# Shaping a nanobody against a FeoA-like domain

A glutamate sits in a short loop between a strand and a helix of the target, the ferrous iron transporter FeoA-like domain-containing protein from Eubacteriales. The nanobody studied here is modelled against the surface around it.

Target sequence: MYSLVDASLNTLHTIKWNICSDEKMSLLEKLGLVQGAKVSVIASYFGNVIVSVNGKRIAIEKDTAERVKV

Starting nanobody: EVQLVESGGGVVQPGGSLRLSCAASGFTFSRNSMYWYRQAAGIERELIASITASGSTDYVDSVKGRFTISRDNSENTMYLQMNSLRAEDTGLYYCAKFRSTGGILVLDEGPNIYWGQGTLVTVSS

Co-folded model of the target and the binder:
């Protein structure tokens, strides 16, 4: 288990859980970034990540990305 | 209304120091990552330093060891301490914030970054 910050690029990962605040969790759920969801990390820089999920490209800043485990 | 106002730029000799400030308003500063970019004439803006809400920092290699990014959440202000300045550090310096909510941004929904107006740093003998 590792955070989204450390996830390999251009491979499929399954979200195991996150320890974000209720507000961030609600946003993640709205975007389909829930437990069991498949995501691909497209790029990273300075610990920020860009992921592809449900046909959308989403940027997740380092502090939030660290709290999402895959 | 996000506002970012840089200050502290000026003319210095090589080897000198400057401290830049970025005054922020219109968002919860303490919960947001902040970024410094710079732009030399004829070149795209480059990201040079970042500081997360939790205080974790990152730098590009060209400034590592010479520049220090910091923040004062009680003053809604980010700083860039610039030491051992070189001629190649000359440029317009911008503070920046991503248009994100809770550190999350859907990239297909408009402009991604808020910028200040910039503060000019000139390093010349």

All structures and outcomes come from computation, not laboratory measurement. Residues are numbered sequentially along each chain, without an antibody numbering scheme.

That glutamate, E61, begins with hydrogen bonds to binder Y35 in CDR1 and S100 in CDR3. CDR3 also runs along the target strand containing R57 and A59, while CDR2 and the framework meet target F46. Each step makes replacements in the template, meaning the best design so far.

## CDR3 and the surroundings of target E61

Is predicted binding tighter or looser after A53Y+V106I? Far looser. In the template, A53 of CDR2 grazes target D63, and V106 of CDR3 rests against target L31. Both replacements add bulk and might crowd the interface, but the variant cannot be placed reliably, and neither can be singled out.

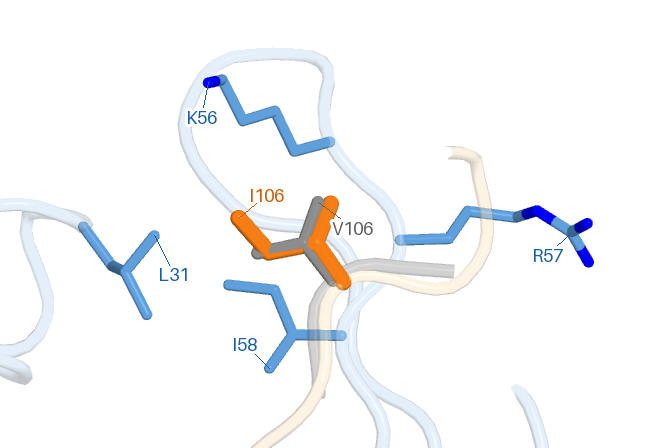
V106I near target L31, R57 and I58, with the old side chain gray, the new one orange and target residues blue. These views use one predicted model apiece and draw its polar contacts as dashes; the text counts only contacts that most of the models share.

What word describes the modelled effect of S100K+I104L on binding? Decline, and a steep one. Binder S100 hydrogen-bonds to target E61, and I104 nestles against target L27, L28 and T64. Lysine might seem a natural partner for glutamate, and leucine merely moves isoleucine's branch, yet no dependable complex emerges. Shape may matter more here than chemical class.

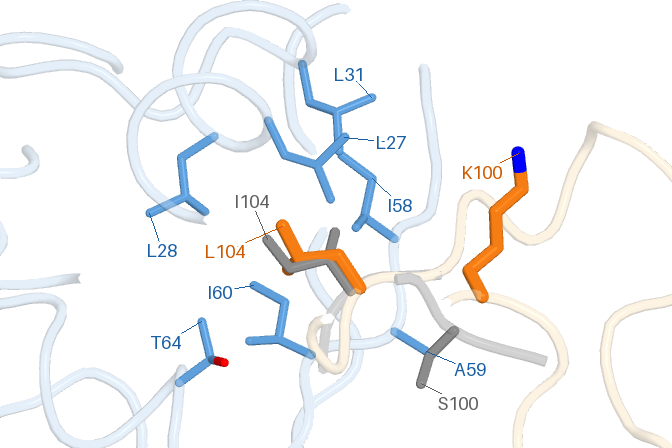
S100K+I104L, with target L27, L28, L31 and T64.

Would you call S33N a gain or a loss for predicted binding? Seemingly a gain. Serine at this CDR1 position only brushes target E61, whereas asparagine lies against it and forms a hydrogen bond. The longer amide side chain probably brings a donor within reach of the glutamate. S33N joins the template.

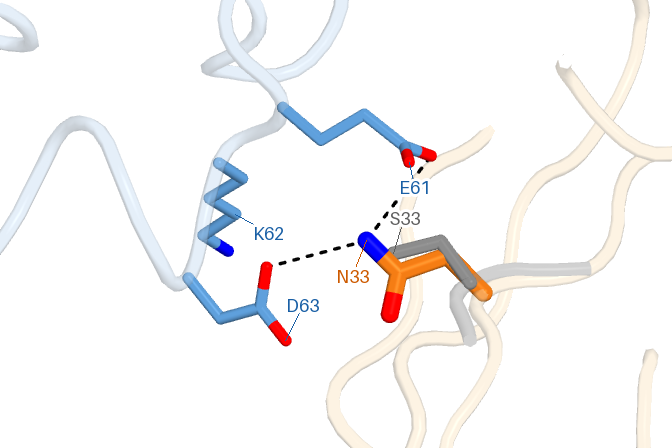
S33N beside target E61, K62 and D63.

## CDR2 and the target's strands

Is S50M+A53W harmful or helpful to the modelled complex? Very harmful. In the template's CDR2, S50 sits against target F46 and A53 lies at the edge of target D63. With both enlarged, the nanobody has no clear placement, perhaps because this face lacks room.

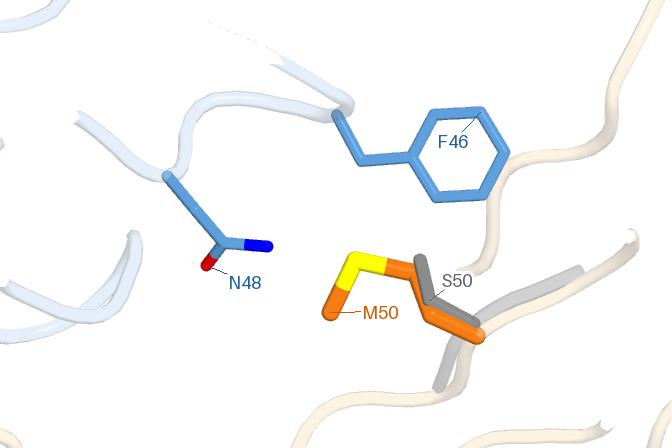
S50M near target F46 and N48.

Should we expect tighter or looser binding after A53G+L107D? Much looser, with no trustworthy arrangement of the chains. Binder L107 lies against target I50, R57 and A59, and its backbone bonds to that of R57. Aspartate would put a charge on a largely nonpolar patch, a plausible cost, although glycine at 53 may also loosen CDR2.

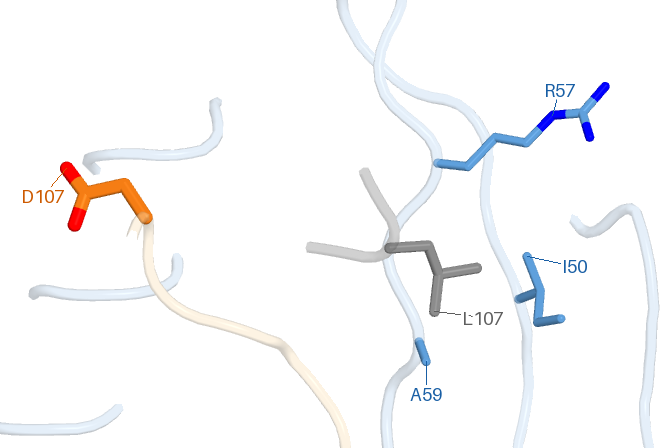
L107D laid onto the template's pose, with target I50, R57 and A59.

## CDR3 beside the target's helices

What does G103K do to computed binding? Weakens it, severely. Binder G103 makes a backbone-to-backbone hydrogen bond with target E61, and lysine alone is enough to leave the complex unresolved. So close an approach probably depends on glycine's small size or its unusual freedom of backbone angles.

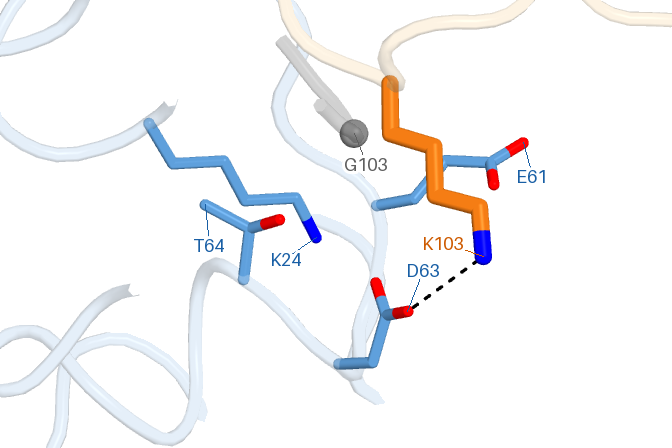
G103K among target K24, E61, D63 and T64.

In your view, is N33T+G102L a predicted gain or loss? Seemingly a large loss. In the template, N33 hydrogen-bonds to target E61 and the G102 backbone to target T64. Threonine may fall short of the glutamate, or leucine may disturb the loop. Without a credible bound structure, this step cannot separate the two.

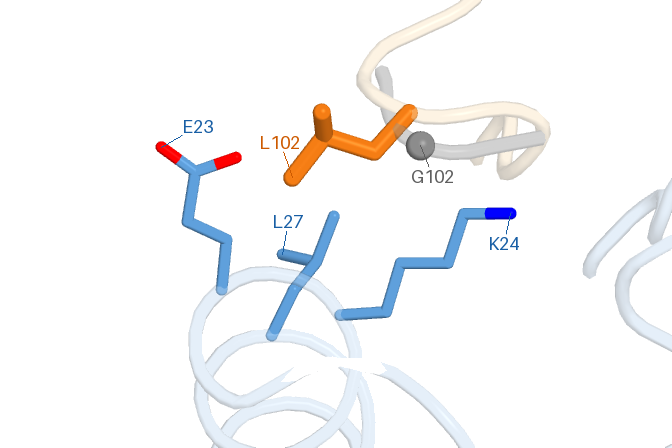
G102L near target E23, K24 and L27.

Does N33V+I104D harm or help the computed complex? It harms it greatly, and the binding geometry becomes uncertain. Valine cannot reproduce the side-chain hydrogen bond from N33 to target E61. Aspartate at 104 would press a carboxylate against target L27 and L28, where isoleucine offers hydrocarbon. Either mismatch could be responsible.

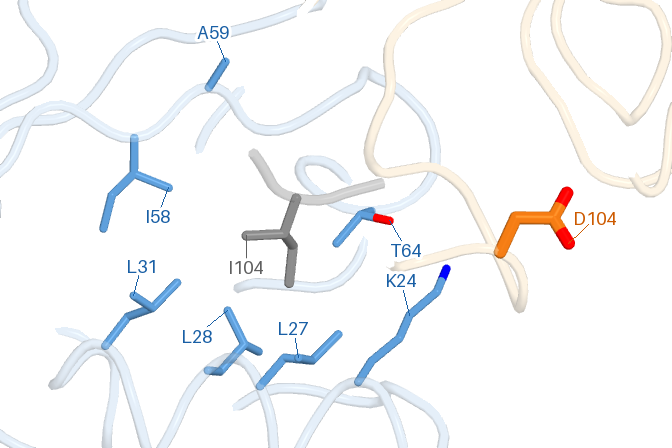
I104D laid onto the template's pose, with target L27, L28, L31 and T64.

## CDR2 against target F46 and K62

Is modelled binding tighter or looser with S50L+S56W? Far looser. Binder S50 touches the ring of target F46, and S56 hydrogen-bonds to target K62. The replacements remove those small hydroxyl-bearing side chains and add bulk, so crowding or lost polar pairing may explain why no convincing fit appears.

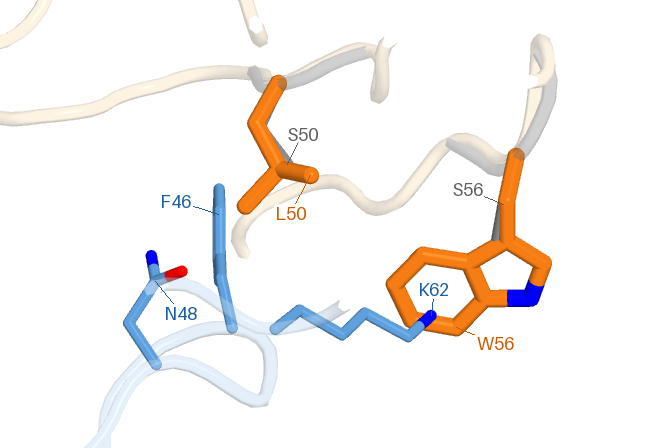
S50L+S56W laid onto the template's pose, with target F46, N48 and K62.

Which word sums up the predicted consequence of D58I? Decline, a large one. Binder D58 both leans on target F46 and forms a salt bridge with target K62. Isoleucine could in principle touch the ring but cannot pair with the lysine. The variant has no reliable placement, which suggests that the charge pair matters.

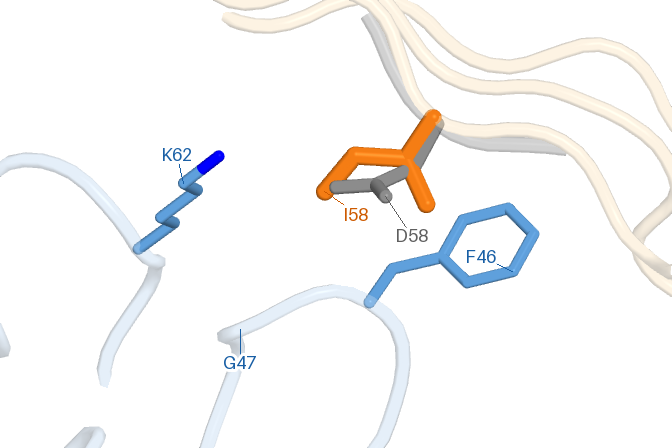
D58I laid onto the template's pose, with target F46, G47 and K62.

## CDR3 and the helix carrying target L27

Would you judge F98L+G102L a gain or a loss for computed binding? Seemingly a gain. Binder L98 rests on target E61, as phenylalanine does before it. L102 keeps the backbone hydrogen bond to target T64 and adds a side chain against target E23, K24 and L27. Even charged residues have hydrocarbon stems on which leucine can lie, and this packing may help offset the loss of the hydrogen bond from binder N33 to E61.

Both replacements enter the template. Since L102 is accommodated here, N33T becomes the likelier cause of the N33T+G102L loss, though position 98 also differs.

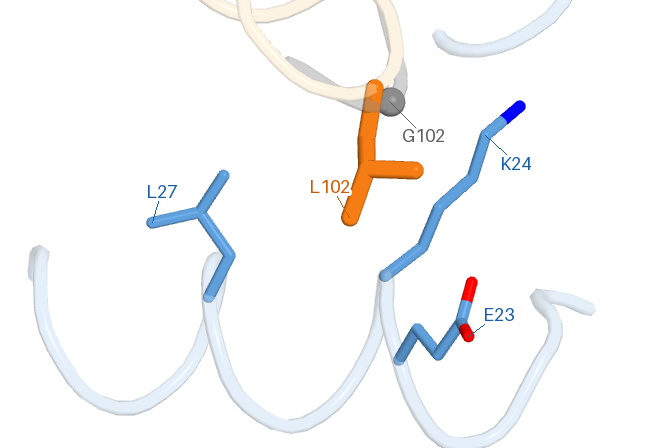
G102L against target E23, K24 and L27.

Is I104M+I113Y harmful or helpful to the predicted complex? Helpful. M104 retains isoleucine's contacts with target L27, L28 and T64 and extends to target K24, L31 and I60. Its flexible, unbranched chain seems to fill the space between the helices better. Y113 just skims target Y45, where I113 has no steady contact. Meanwhile, binder L102 loses its hydrogen bond to T64, and V106 leaves L31. The contacts point toward methionine without isolating its contribution, and both replacements are carried forward.

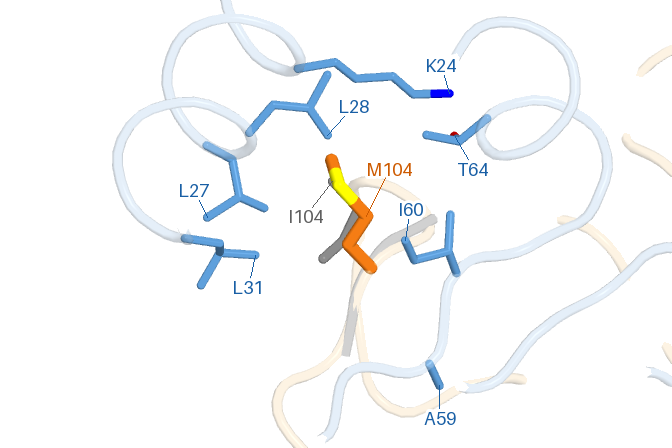
I104M among target K24, L27, L28, L31, I60 and T64.

## The loops holding target F46 and E61

Is binding predicted to be tighter or looser after S50Y+L98T? Much looser, with no well-defined complex. Binder S50 meets target F46, and L98 covers target E61. Methionine, leucine and now tyrosine at 50 all accompany large losses, suggesting limited space. Each comes with another replacement, however, and here the shorter threonine could also contribute.

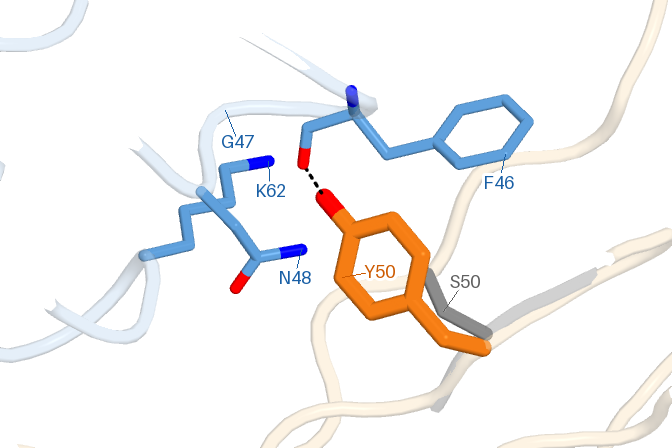
S50Y near target F46, N48 and K62.

What word captures the computed effect of G103R+Y113S? Deterioration, and it is drastic. Serine replaces a tyrosine that hardly reaches target Y45, while arginine replaces the glycine paired with the backbone of target E61. The variant's position is too uncertain to inspect, but the earlier G103K result makes arginine the stronger suspect.

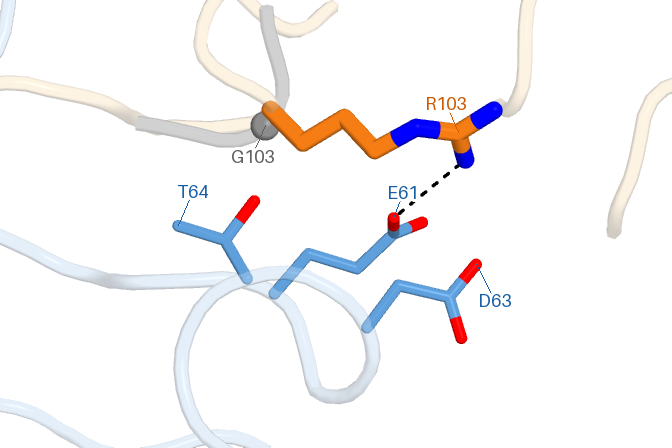
G103R beside target E61, D63 and T64.

## CDR3 along target A59

Do you take M104I+L105Y for a gain or a loss in modelled binding? Seemingly a loss. Isoleucine withdraws from target K24, L31 and I60, although binder V106 regains its contact with L31. Y105 preserves the backbone hydrogen bond to target A59. Reduced packing at 104 is a reasonable explanation, but tyrosine may carry its own cost.

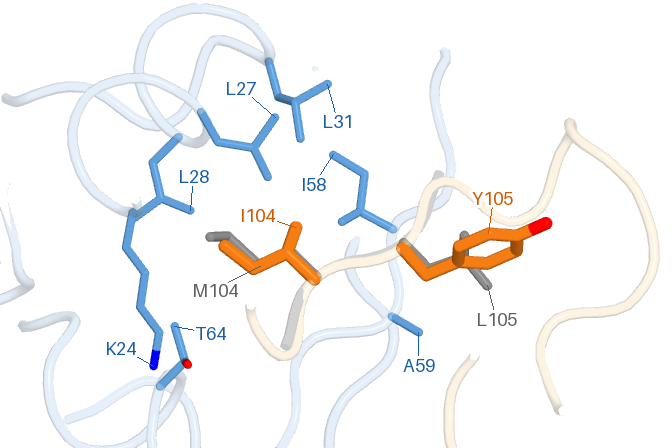
M104I+L105Y, with target K24, L27, L28, L31, A59 and T64.

Is L105I expected to harm or help the complex? Harm it. Either residue pairs its backbone with target A59, and the visible difference is next door, where binder M104 loses touch with target T64. The shape of residue 105 may influence how the loop sits, though its own contacts do not explain the result.

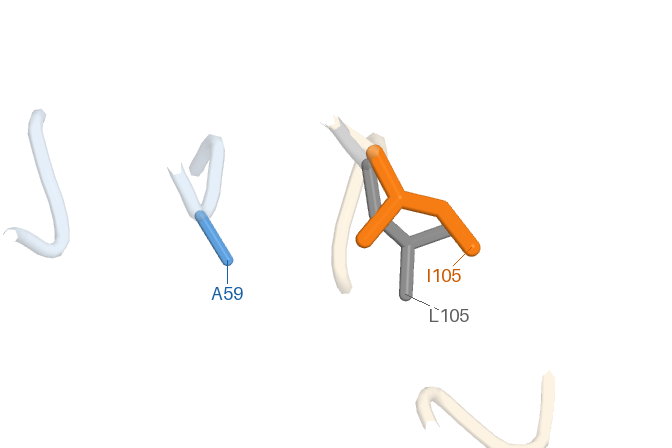
L105I beside target A59.

Does L98F give tighter or looser predicted binding? Looser. Phenylalanine touches target A59 as well as E61, and binder N33 recovers its hydrogen bond to E61. However, binder S56 loses its bond to target K62, and M104 loses contact with target T64. This lone replacement supports leucine at 98, perhaps because the larger ring shifts the fit elsewhere.

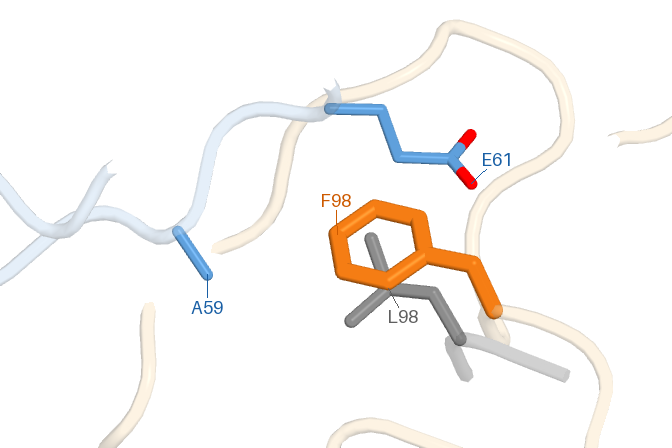
L98F near target A59 and E61.

How would you describe the modelled effect of L102F+L105F? Decline. F102 contacts target E23, K24 and L27 as leucine does, and restores the backbone hydrogen bond to target T64. F105 keeps its pairing with target A59, and binder Y35 gains packing against target E61. These contacts do not account for the loss, and the template stays unchanged.

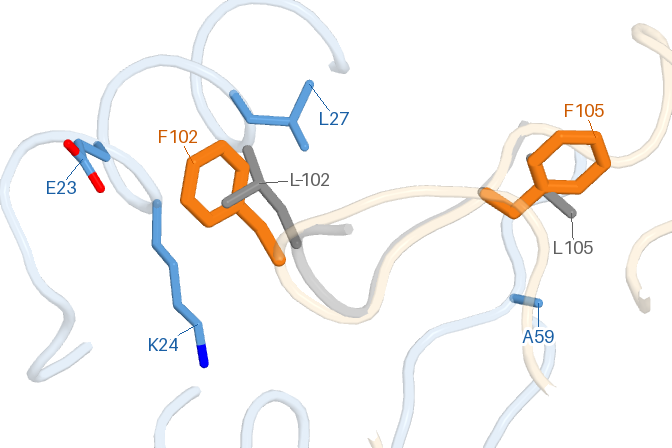
L102F+L105F, with target E23, K24, L27 and A59.

## The whole interface

The best design overall carries S33N+F98L+G102L+I104M+I113Y. It is predicted to bind far better than the start, and its interface is modelled with confidence.

Its sequence: EVQLVESGGGVVQPGGSLRLSCAASGFTFSRNNMYWYRQAAGIERELIASITASGSTDYVDSVKGRFTISRDNSENTMYLQMNSLRAEDTGLYYCAKLRSTLGMLVLDEGPNYYWGQGTLVTVSS

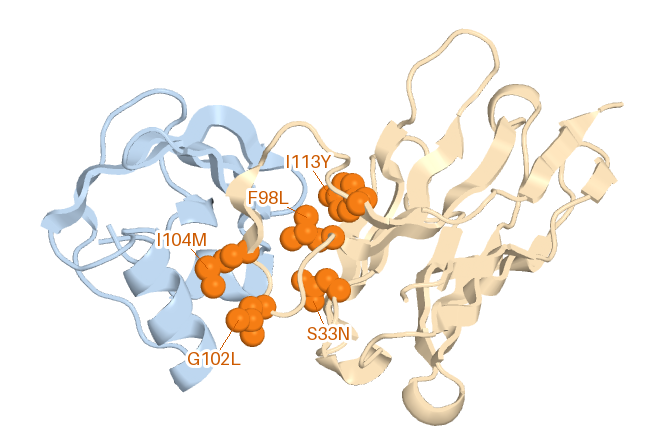
The whole final complex, with the target pale blue, the binder pale orange and side chains that differ from the start as orange spheres.

The predictions favor a CDR3 whose backbone at G103, L105 and L107 pairs with target E61, A59 and R57. Around that pairing they favor nonpolar side chains: leucine at 102 against the helix, flexible methionine at 104 among the target's leucines, and leucine at 107 over target I50.

Near target E61, the preferred binder has leucine at 98, Y35 hydrogen-bonding to target N48 and E61, and asparagine at 33, which in the final model rests on E61 and bonds to target D63. Binder L47, S50, D58 and V60 surround target F46, while the S56 hydroxyl and D58 carboxylate hold target K62.

The clearest things to avoid in the binder are a long, charged side chain at 103, isoleucine at 58 or 105, and phenylalanine at 98. With less certainty, because the evidence comes from paired replacements, the predictions also disfavor bulk at 50, 53 or 56, aromatic rings at 105, and negative charge at 104 or 107.